A protein surface that mixes exposed hydrophobic side chains with charged ones poses a double problem: a binder has to cover the greasy groups without leaving the charges buried and unpaired. The target here, the glycerol-3-phosphate responsive antiterminator from Eubacterium, presents such a surface, much of it on loops.

The target sequence is: METSKLERLLAGSRVIPSVNSAEGLKCVLTKTSLPCVMLKLGDINTLPKIVRLIHQYGRKAMVHQDSIKGLARDRTSIDFLSKLGADAVITMKPQCVRWIKEEEMLSILGLFLIDTNAMATGIQSINESRPDAGLVMPMTIPGSIYDAILRQIRVPLLAGGLGMEEELVTAALDNGALAAAVTKPALWQTIG

The 63-residue minibinder starts as: MRTSDLSPEERDAASRAFAREILRAALGPPAPDAGPLDPDERRYAEEYADRASEPGFDPVVRL

Backbone model:
């Protein structure tokens, strides 16, 4: 059975450390052996050095497009991420999925599940743009919502947001998320 | 969506704090030992608060 690019990136981990500070980055790299890092800090000037540092520790860099100052949701920004060696890109814009895939980075389409209309639109966007994974936010959505989404898509789901307690993270995984993006460092080591 | 003249944790502990209140960190000051709010959680909480004031709002997550 062929192992997907996503599965190789995750390397069996069910926790993705979501990092929004330099201290958090230092913690994940020096205090854990987690295989990948979701980056929610930096700007176009600092990002290349941050990605090199992650790679020096043997980890994969997943760049959260909207959290990087100076990046836009356009082709030029995706080309920049490719050139600096990003392993994956999380985008909220379905049109960016195609560009991410063309640069052979792993593409992740984020969905803010505010209301049922956003859910329906998000499912449609996944099926039309065909990312390597969806990322639903928040992870605390009911299990019936996970079931409804998973029945209608052909890619795995990741979950993020509001994972403030171990119980909430494990519930998302039990509900069908392949992995959960977790911001609290205390939870990186207890779950992952 | 402001409920009263609150301290930050009172401001929206019931409705918006995220986990423990769930969205309160986005809508008021964080708990004493909370780190910076995740940008996605902030965006979600702000969007939720904006939509909650609109008629016909049908949320996926009830807060």
């Amino acid at each position: 059975m062929e192992t997907s690019k996503l599965e190789r990136l995750l390397a069996g981990s069910r926790v993705i450390p979501s990092v929004n500070s330099a201290e958090g980055l230092k913690c994940v790299l020096t205090k854990t052996s987690l295989p990948c890092v979701m980056l929610k800090l930096g700007d176009i000037n600092t990002l290349p050095k941050i990605v090199r540092l992650i790679h020096q520790y043997g980890r994969k860099a997943m760049v959260h497009q909207d959290s990087i100052k100076g990046l836009a949701r356009d082709r030029t920004s995706i080309d920049f991420l490719s050139k600096l060696g990003a392993d994956a890109v999380i985008t909220m814009k379905p049109q960016c999925v195609r560009w991410i895939k063309e640069e052979e980075m792993l593409s992740i389409l984020g969905l803010f599940l505010i209301d049922t209309n956003a859910m329906a639109t998000g499912i449609q966007s996944i099926n039309e743009s065909r990312p390597d994974a969806g990322l639903v936010m928040p992870m605390t959505i009911p299990g019936s919502i996970y079931d409804a989404i998973l029945r209608q898509i052909r890619v795995p789901l990741l979950a993020g947001g509001l994972g403030m307690e171990e119980e909430l993270v494990t519930a998302a995984l039990d509900n069908g998320a392949l992995a959960a993006a977790v911001t609290k460092p205390a939870l990186w080591q207890t779950i992952g | 969506m402001r409920t009263s003249d609150l301290s930050p944790e009172e401001r929206d502990a019931a409705s918006r704090a995220f986990a423990r209140e769930i969205l309160r960190a986005a809508l008021g000051p964080p708990a004493p030992d909370a780190g910076p709010l995740d940008p996605d959680e902030r965006r979600y909480a702000e969007e939720y608060a904006d939509r909650a004031s609109e008629p016909g709002f049908d949320p996926v997550v009830r807060l």

All structures and binding outcomes here are computational estimates, and none has been measured. The model finds no reliable placement for the starting binder. Each candidate is made from, and compared with, the best design so far, called the parent.

What does D58->R, a charge reversal in a binder loop, do to the starting design?

It is predicted to stabilize the complex. The binder now takes a defined position, with R58 hydrogen bonded to target T116. That bond joins backbone to backbone, so it does not itself explain the preference for arginine. Removing a negative charge near target D115 may help. This candidate becomes the parent.

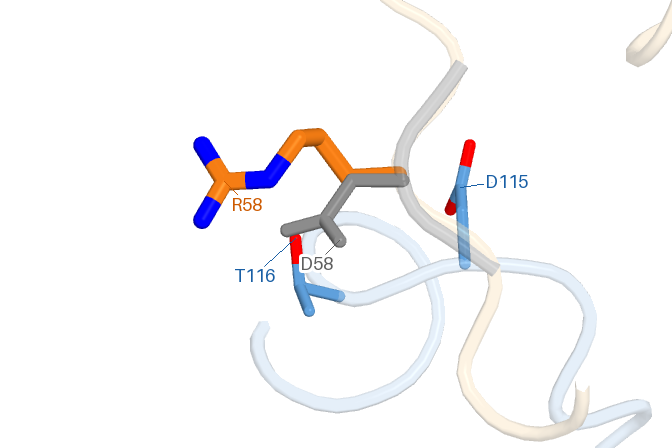
D58->R is shown beside target D115 and T116, with the old side chain gray, the new one orange and target residues blue. Only one of the repeated predictions is pictured each time, with dashes for its possible hydrogen bonds; only those that persist from model to model count as bonds in the text.

With R58 in place, how does the loop change V61->I fare?

The candidate is less likely to bind, by the model. Binder V61 rests against target I141, whereas the isoleucine version cannot be placed reliably. Both side chains are hydrophobic and branched, which suggests that there is little room for an extra carbon.

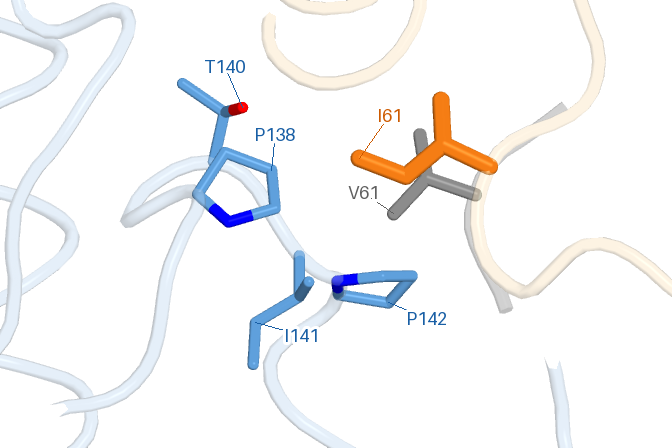
V61->I is shown with target P138, T140, I141 and P142.

What follows from V60->P, one position earlier in that loop?

The predicted complex is strongly destabilized. Binder V60 touches target L113, D115 and I145 and shares a backbone hydrogen bond with I114. With proline, no dependable arrangement emerges. Proline lacks an amide hydrogen and restricts the backbone, so it probably disturbs both the pairing and the packing.

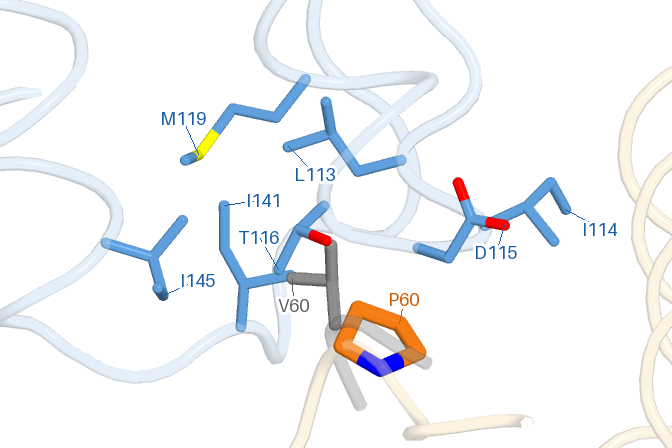
V60->P appears among target residues including L113, I114, D115 and I145.

How does Y44->L, in the binder's second helix, compare with the parent?

By the model, it is far less likely to bind. The tyrosine lies against target F112, I114 and P138, while the leucine candidate has no settled position. Leucine is also hydrophobic, but it presumably lacks the reach and flat face needed to span this patch.

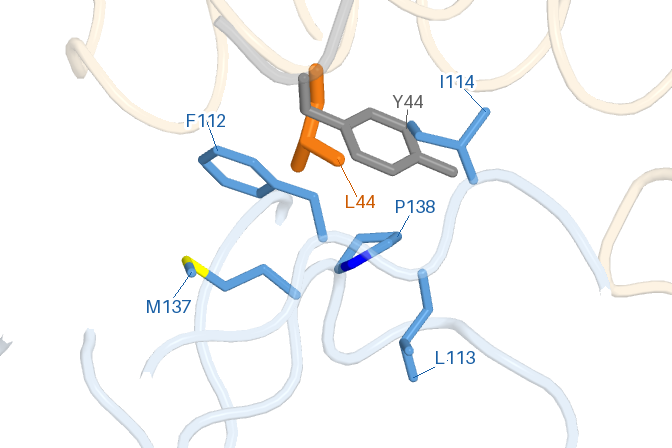
Y44->L is drawn with target F112, L113, I114, M137 and P138.

What happens when A26->L enlarges a side chain in the binder's first helix?

The change is predicted to destabilize the complex. A26 makes no consistent target contact in this parent, and with leucine the binder's placement becomes uncertain. Crowding is possible, but the contacts do not explain the result.

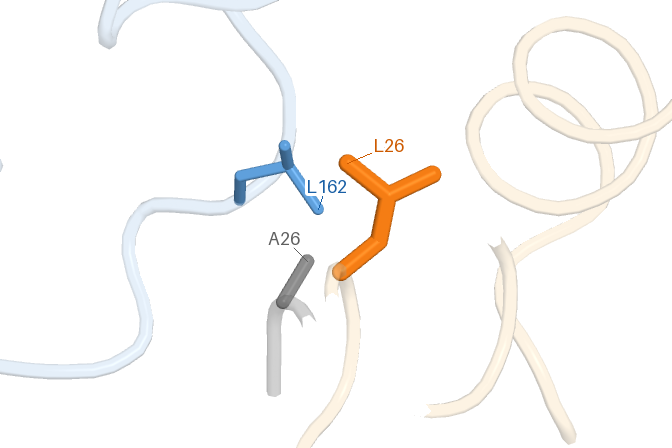
A26->L is shown near target L162.

What is the effect of R51->H in the binder's second helix?

Binding becomes much less likely in the model. R51 forms a salt bridge with target D115 and leans on I114, and the histidine candidate loses its defined placement. Histidine is shorter and mostly uncharged at neutral pH, so it is probably a poor partner for that aspartate.

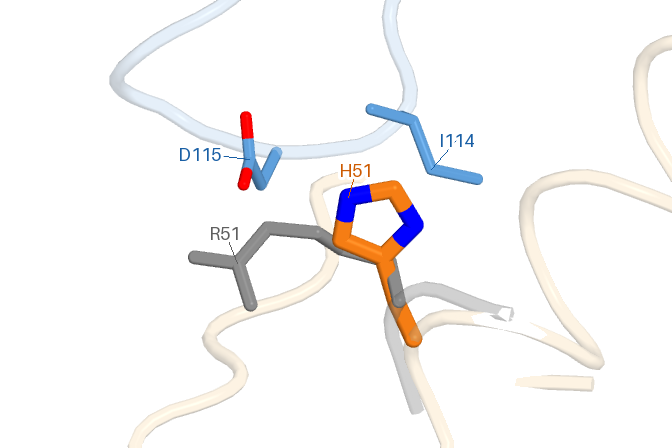
R51->H is shown with target I114 and D115.

One helical turn earlier, how does the charge reversal E47->R turn out?

A large destabilization is predicted. Binder E47 contacts target I114, and no convincing complex forms with arginine. That contact alone says little about charge. The glutamate may also help position the binder's own R43 and R51, which another arginine would repel.

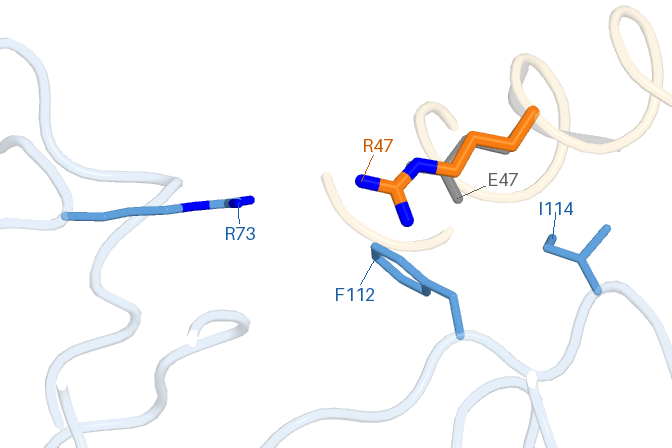
E47->R is drawn with target R73, F112 and I114.

What about D40->R, near the start of the same helix?

This candidate is far less likely to bind, by the model. Binder D40 makes a salt bridge with target K40, hydrogen bonds to H64, and sits against H64, F112 and M137. The arginine version has no reliable placement, plausibly because a long, positive side chain now faces a lysine where a short acid fitted.

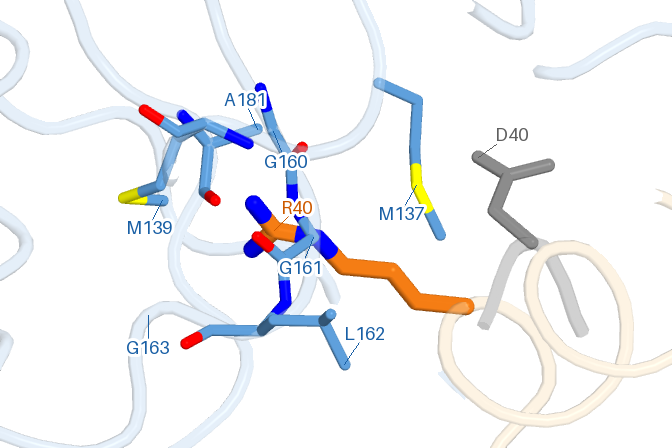
D40->R is laid onto the parent's pose, with target residues including M137, G161 and L162.

How does the model judge R43->Y, also in the binder's second helix?

It predicts a much less stable complex. R43 lies against target F112, and with tyrosine the binder finds no clear position. Although two aromatic rings can pair well, this spot may need arginine's flexibility or its positive charge, which can interact favorably with a ring face.

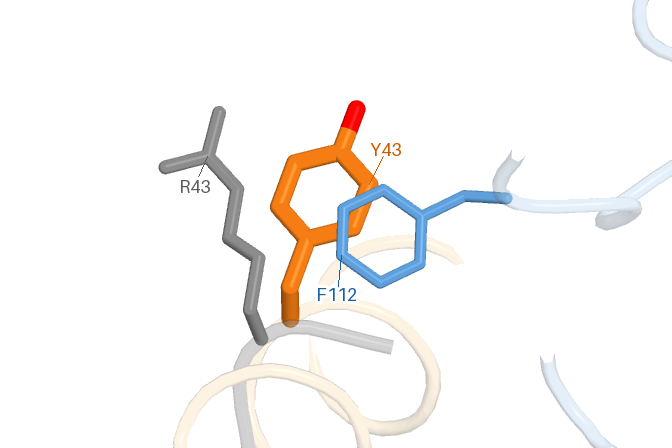
R43->Y is shown beside target F112.

What does P39->Y do at the beginning of that helix?

The modelled chance of binding falls sharply. Binder P39 touches target K40, while the tyrosine candidate cannot be docked with confidence. Proline is compact and suits the first turn of a helix, and a large ring may be hard to fit at this edge of the interface.

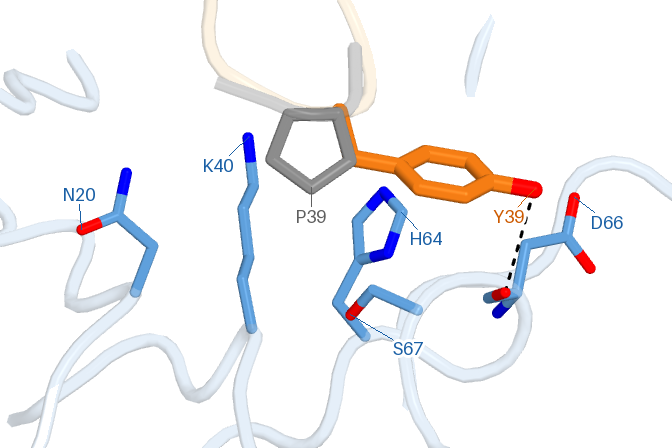
P39->Y appears with target N20, K40, H64, D66 and S67.

And what is the result of P39->W at the same position?

It too is predicted to destabilize the complex greatly. The proline's contact with target K40 gives way to an undefined arrangement. Two aromatic replacements with the same outcome point toward bulk as the difficulty, without proving that proline itself is required.

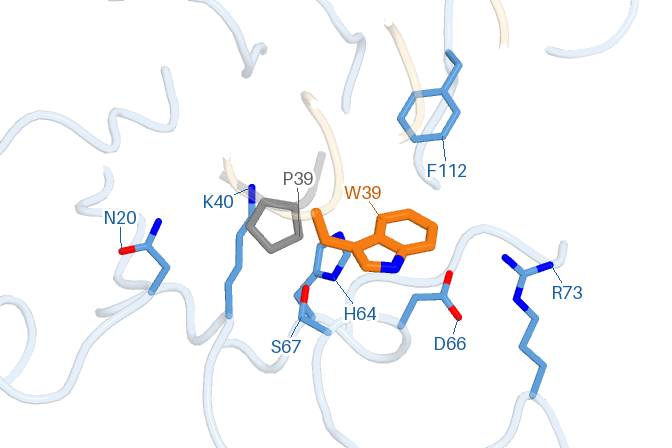
P39->W appears with target residues including K40, H64, R73 and F112.

How does L37->H, in the loop between the binder's helices, affect the candidate?

It makes binding far less likely, according to the model. L37 only grazes target N20, yet histidine leaves the binder without a reliable position. So faint a contact does not account for the loss. The leucine may instead support the binder's own fold.

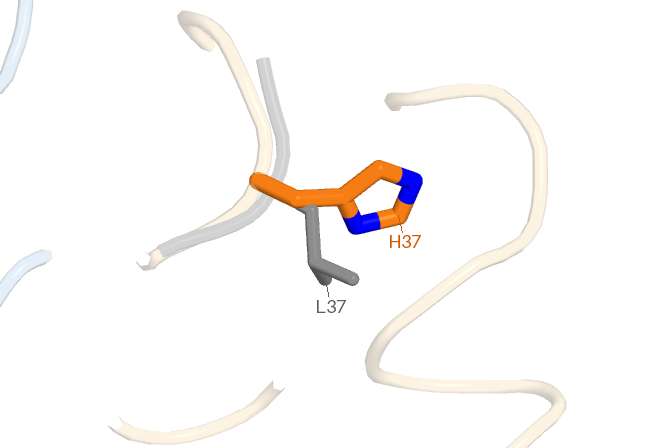
L37->H is shown with no target residue close enough to be drawn.

Back in the binder's second helix, what comes of E47->F?

The model predicts a strongly destabilized complex. Phenylalanine might seem a natural partner for target I114, which E47 touches, but no dependable placement results. Since both a basic and an aromatic replacement fare badly, the glutamate's charge or smaller size probably matters.

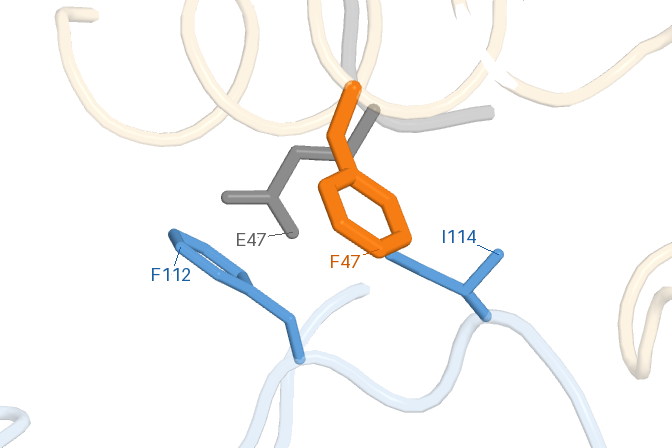
E47->F is drawn with target F112 and I114.

What does A34->P do in the loop connecting the binder's helices?

The candidate is far more likely to bind, by the model. A34 has no consistent target contact, whereas P34 rests on target M164 and hydrogen bonds through its backbone to K184. Binder I22, L23 and L27 also gain contacts with target L162, M164 and E167, respectively, while binder D40 loses its packing against F112 and R51 its packing against I114. Proline may stiffen the loop in a shape that brings the first helix against the target. This candidate, carrying R58 and P34, becomes the parent.

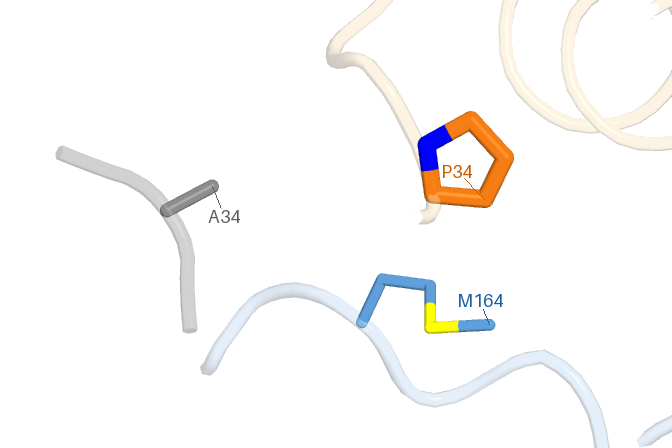
A34->P is shown at target M164, with the old binder laid onto the new pose.

On this parent, how does P29->R fare, earlier in the same loop?

It is predicted to stabilize the complex. P29 has no lasting contact with the target, but R29 forms salt bridges with target E165 and E167. Its long, positive side chain seems well matched to this acidic pair. Elsewhere, binder V60 gains packing against target I114. R29 is carried forward into the parent.

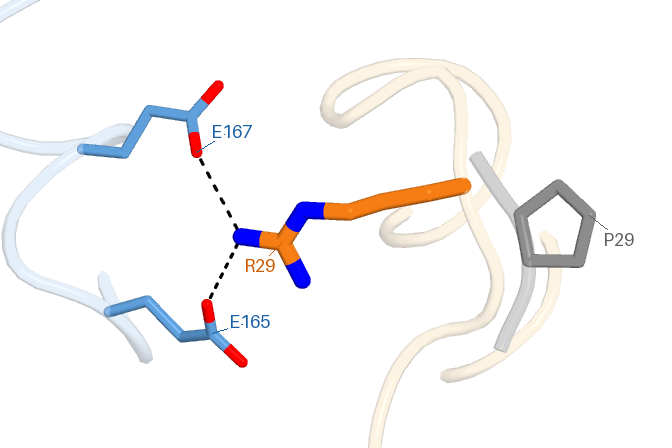
P29->R is shown with target E165 and E167.

What happens when P39->D places an acid at the start of the binder's second helix?

The candidate is about as likely to bind as the parent, by the model. In this setting neither proline nor aspartate keeps a steady target contact, and binder P32 loses its contact with target E165. Aspartate is small and suits a helix start, which may explain the tolerance, though the aromatic changes here belong to a different parent. The change is not kept.

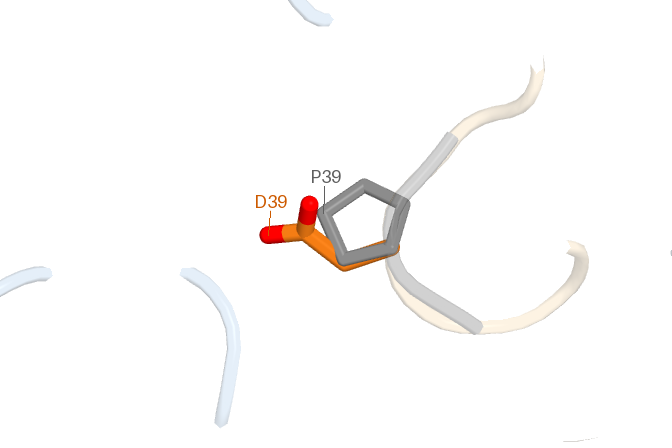
P39->D is shown with no target residue near enough to be drawn.

The best design overall combines P29->R/A34->P/D58->R. It has a confidently modelled interface and is predicted to be far more likely to bind than the start.

Its sequence is: MRTSDLSPEERDAASRAFAREILRAALGRPAPDPGPLDPDERRYAEEYADRASEPGFRPVVRL

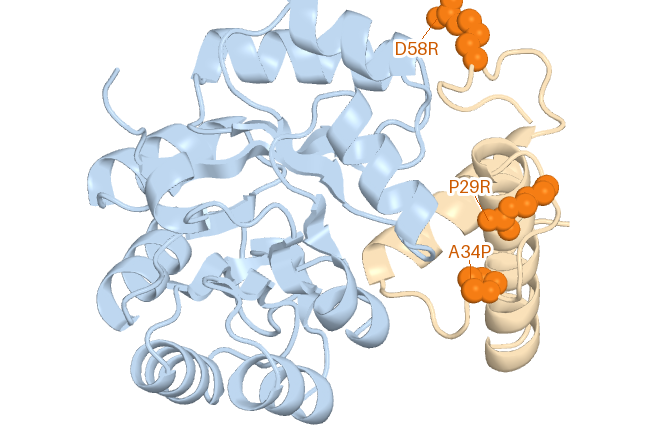
The final complex is shown with the target pale blue, the binder pale orange and the side chains that differ from the start as orange spheres.

The predictions favor a binder that covers the target's hydrophobic patches with closely fitted side chains. Binder Y44 supplies a broad ring over target F112, I114 and P138, flanked by binder R43 and E47. The binder's valines at 60 and 61 meet target L113, I145 and I141, while the backbones of V60 and R58 pair with target I114 and T116. Proline at binder position 34 joins I22 and L23 in covering target L162 and M164.

Around these patches, the model prefers complementary charges: binder D40 against target K40, R51 against D115, and R29 against E165 and E167. On the binder, it disfavors reversing the charge at 40 or 47, putting aromatic rings at 39, 43 or 47, and enlarging 26 or 61. Leucine at 44, histidine at 37 or 51, and proline at 60, where the backbone bonds to the target, are also predicted to be costly.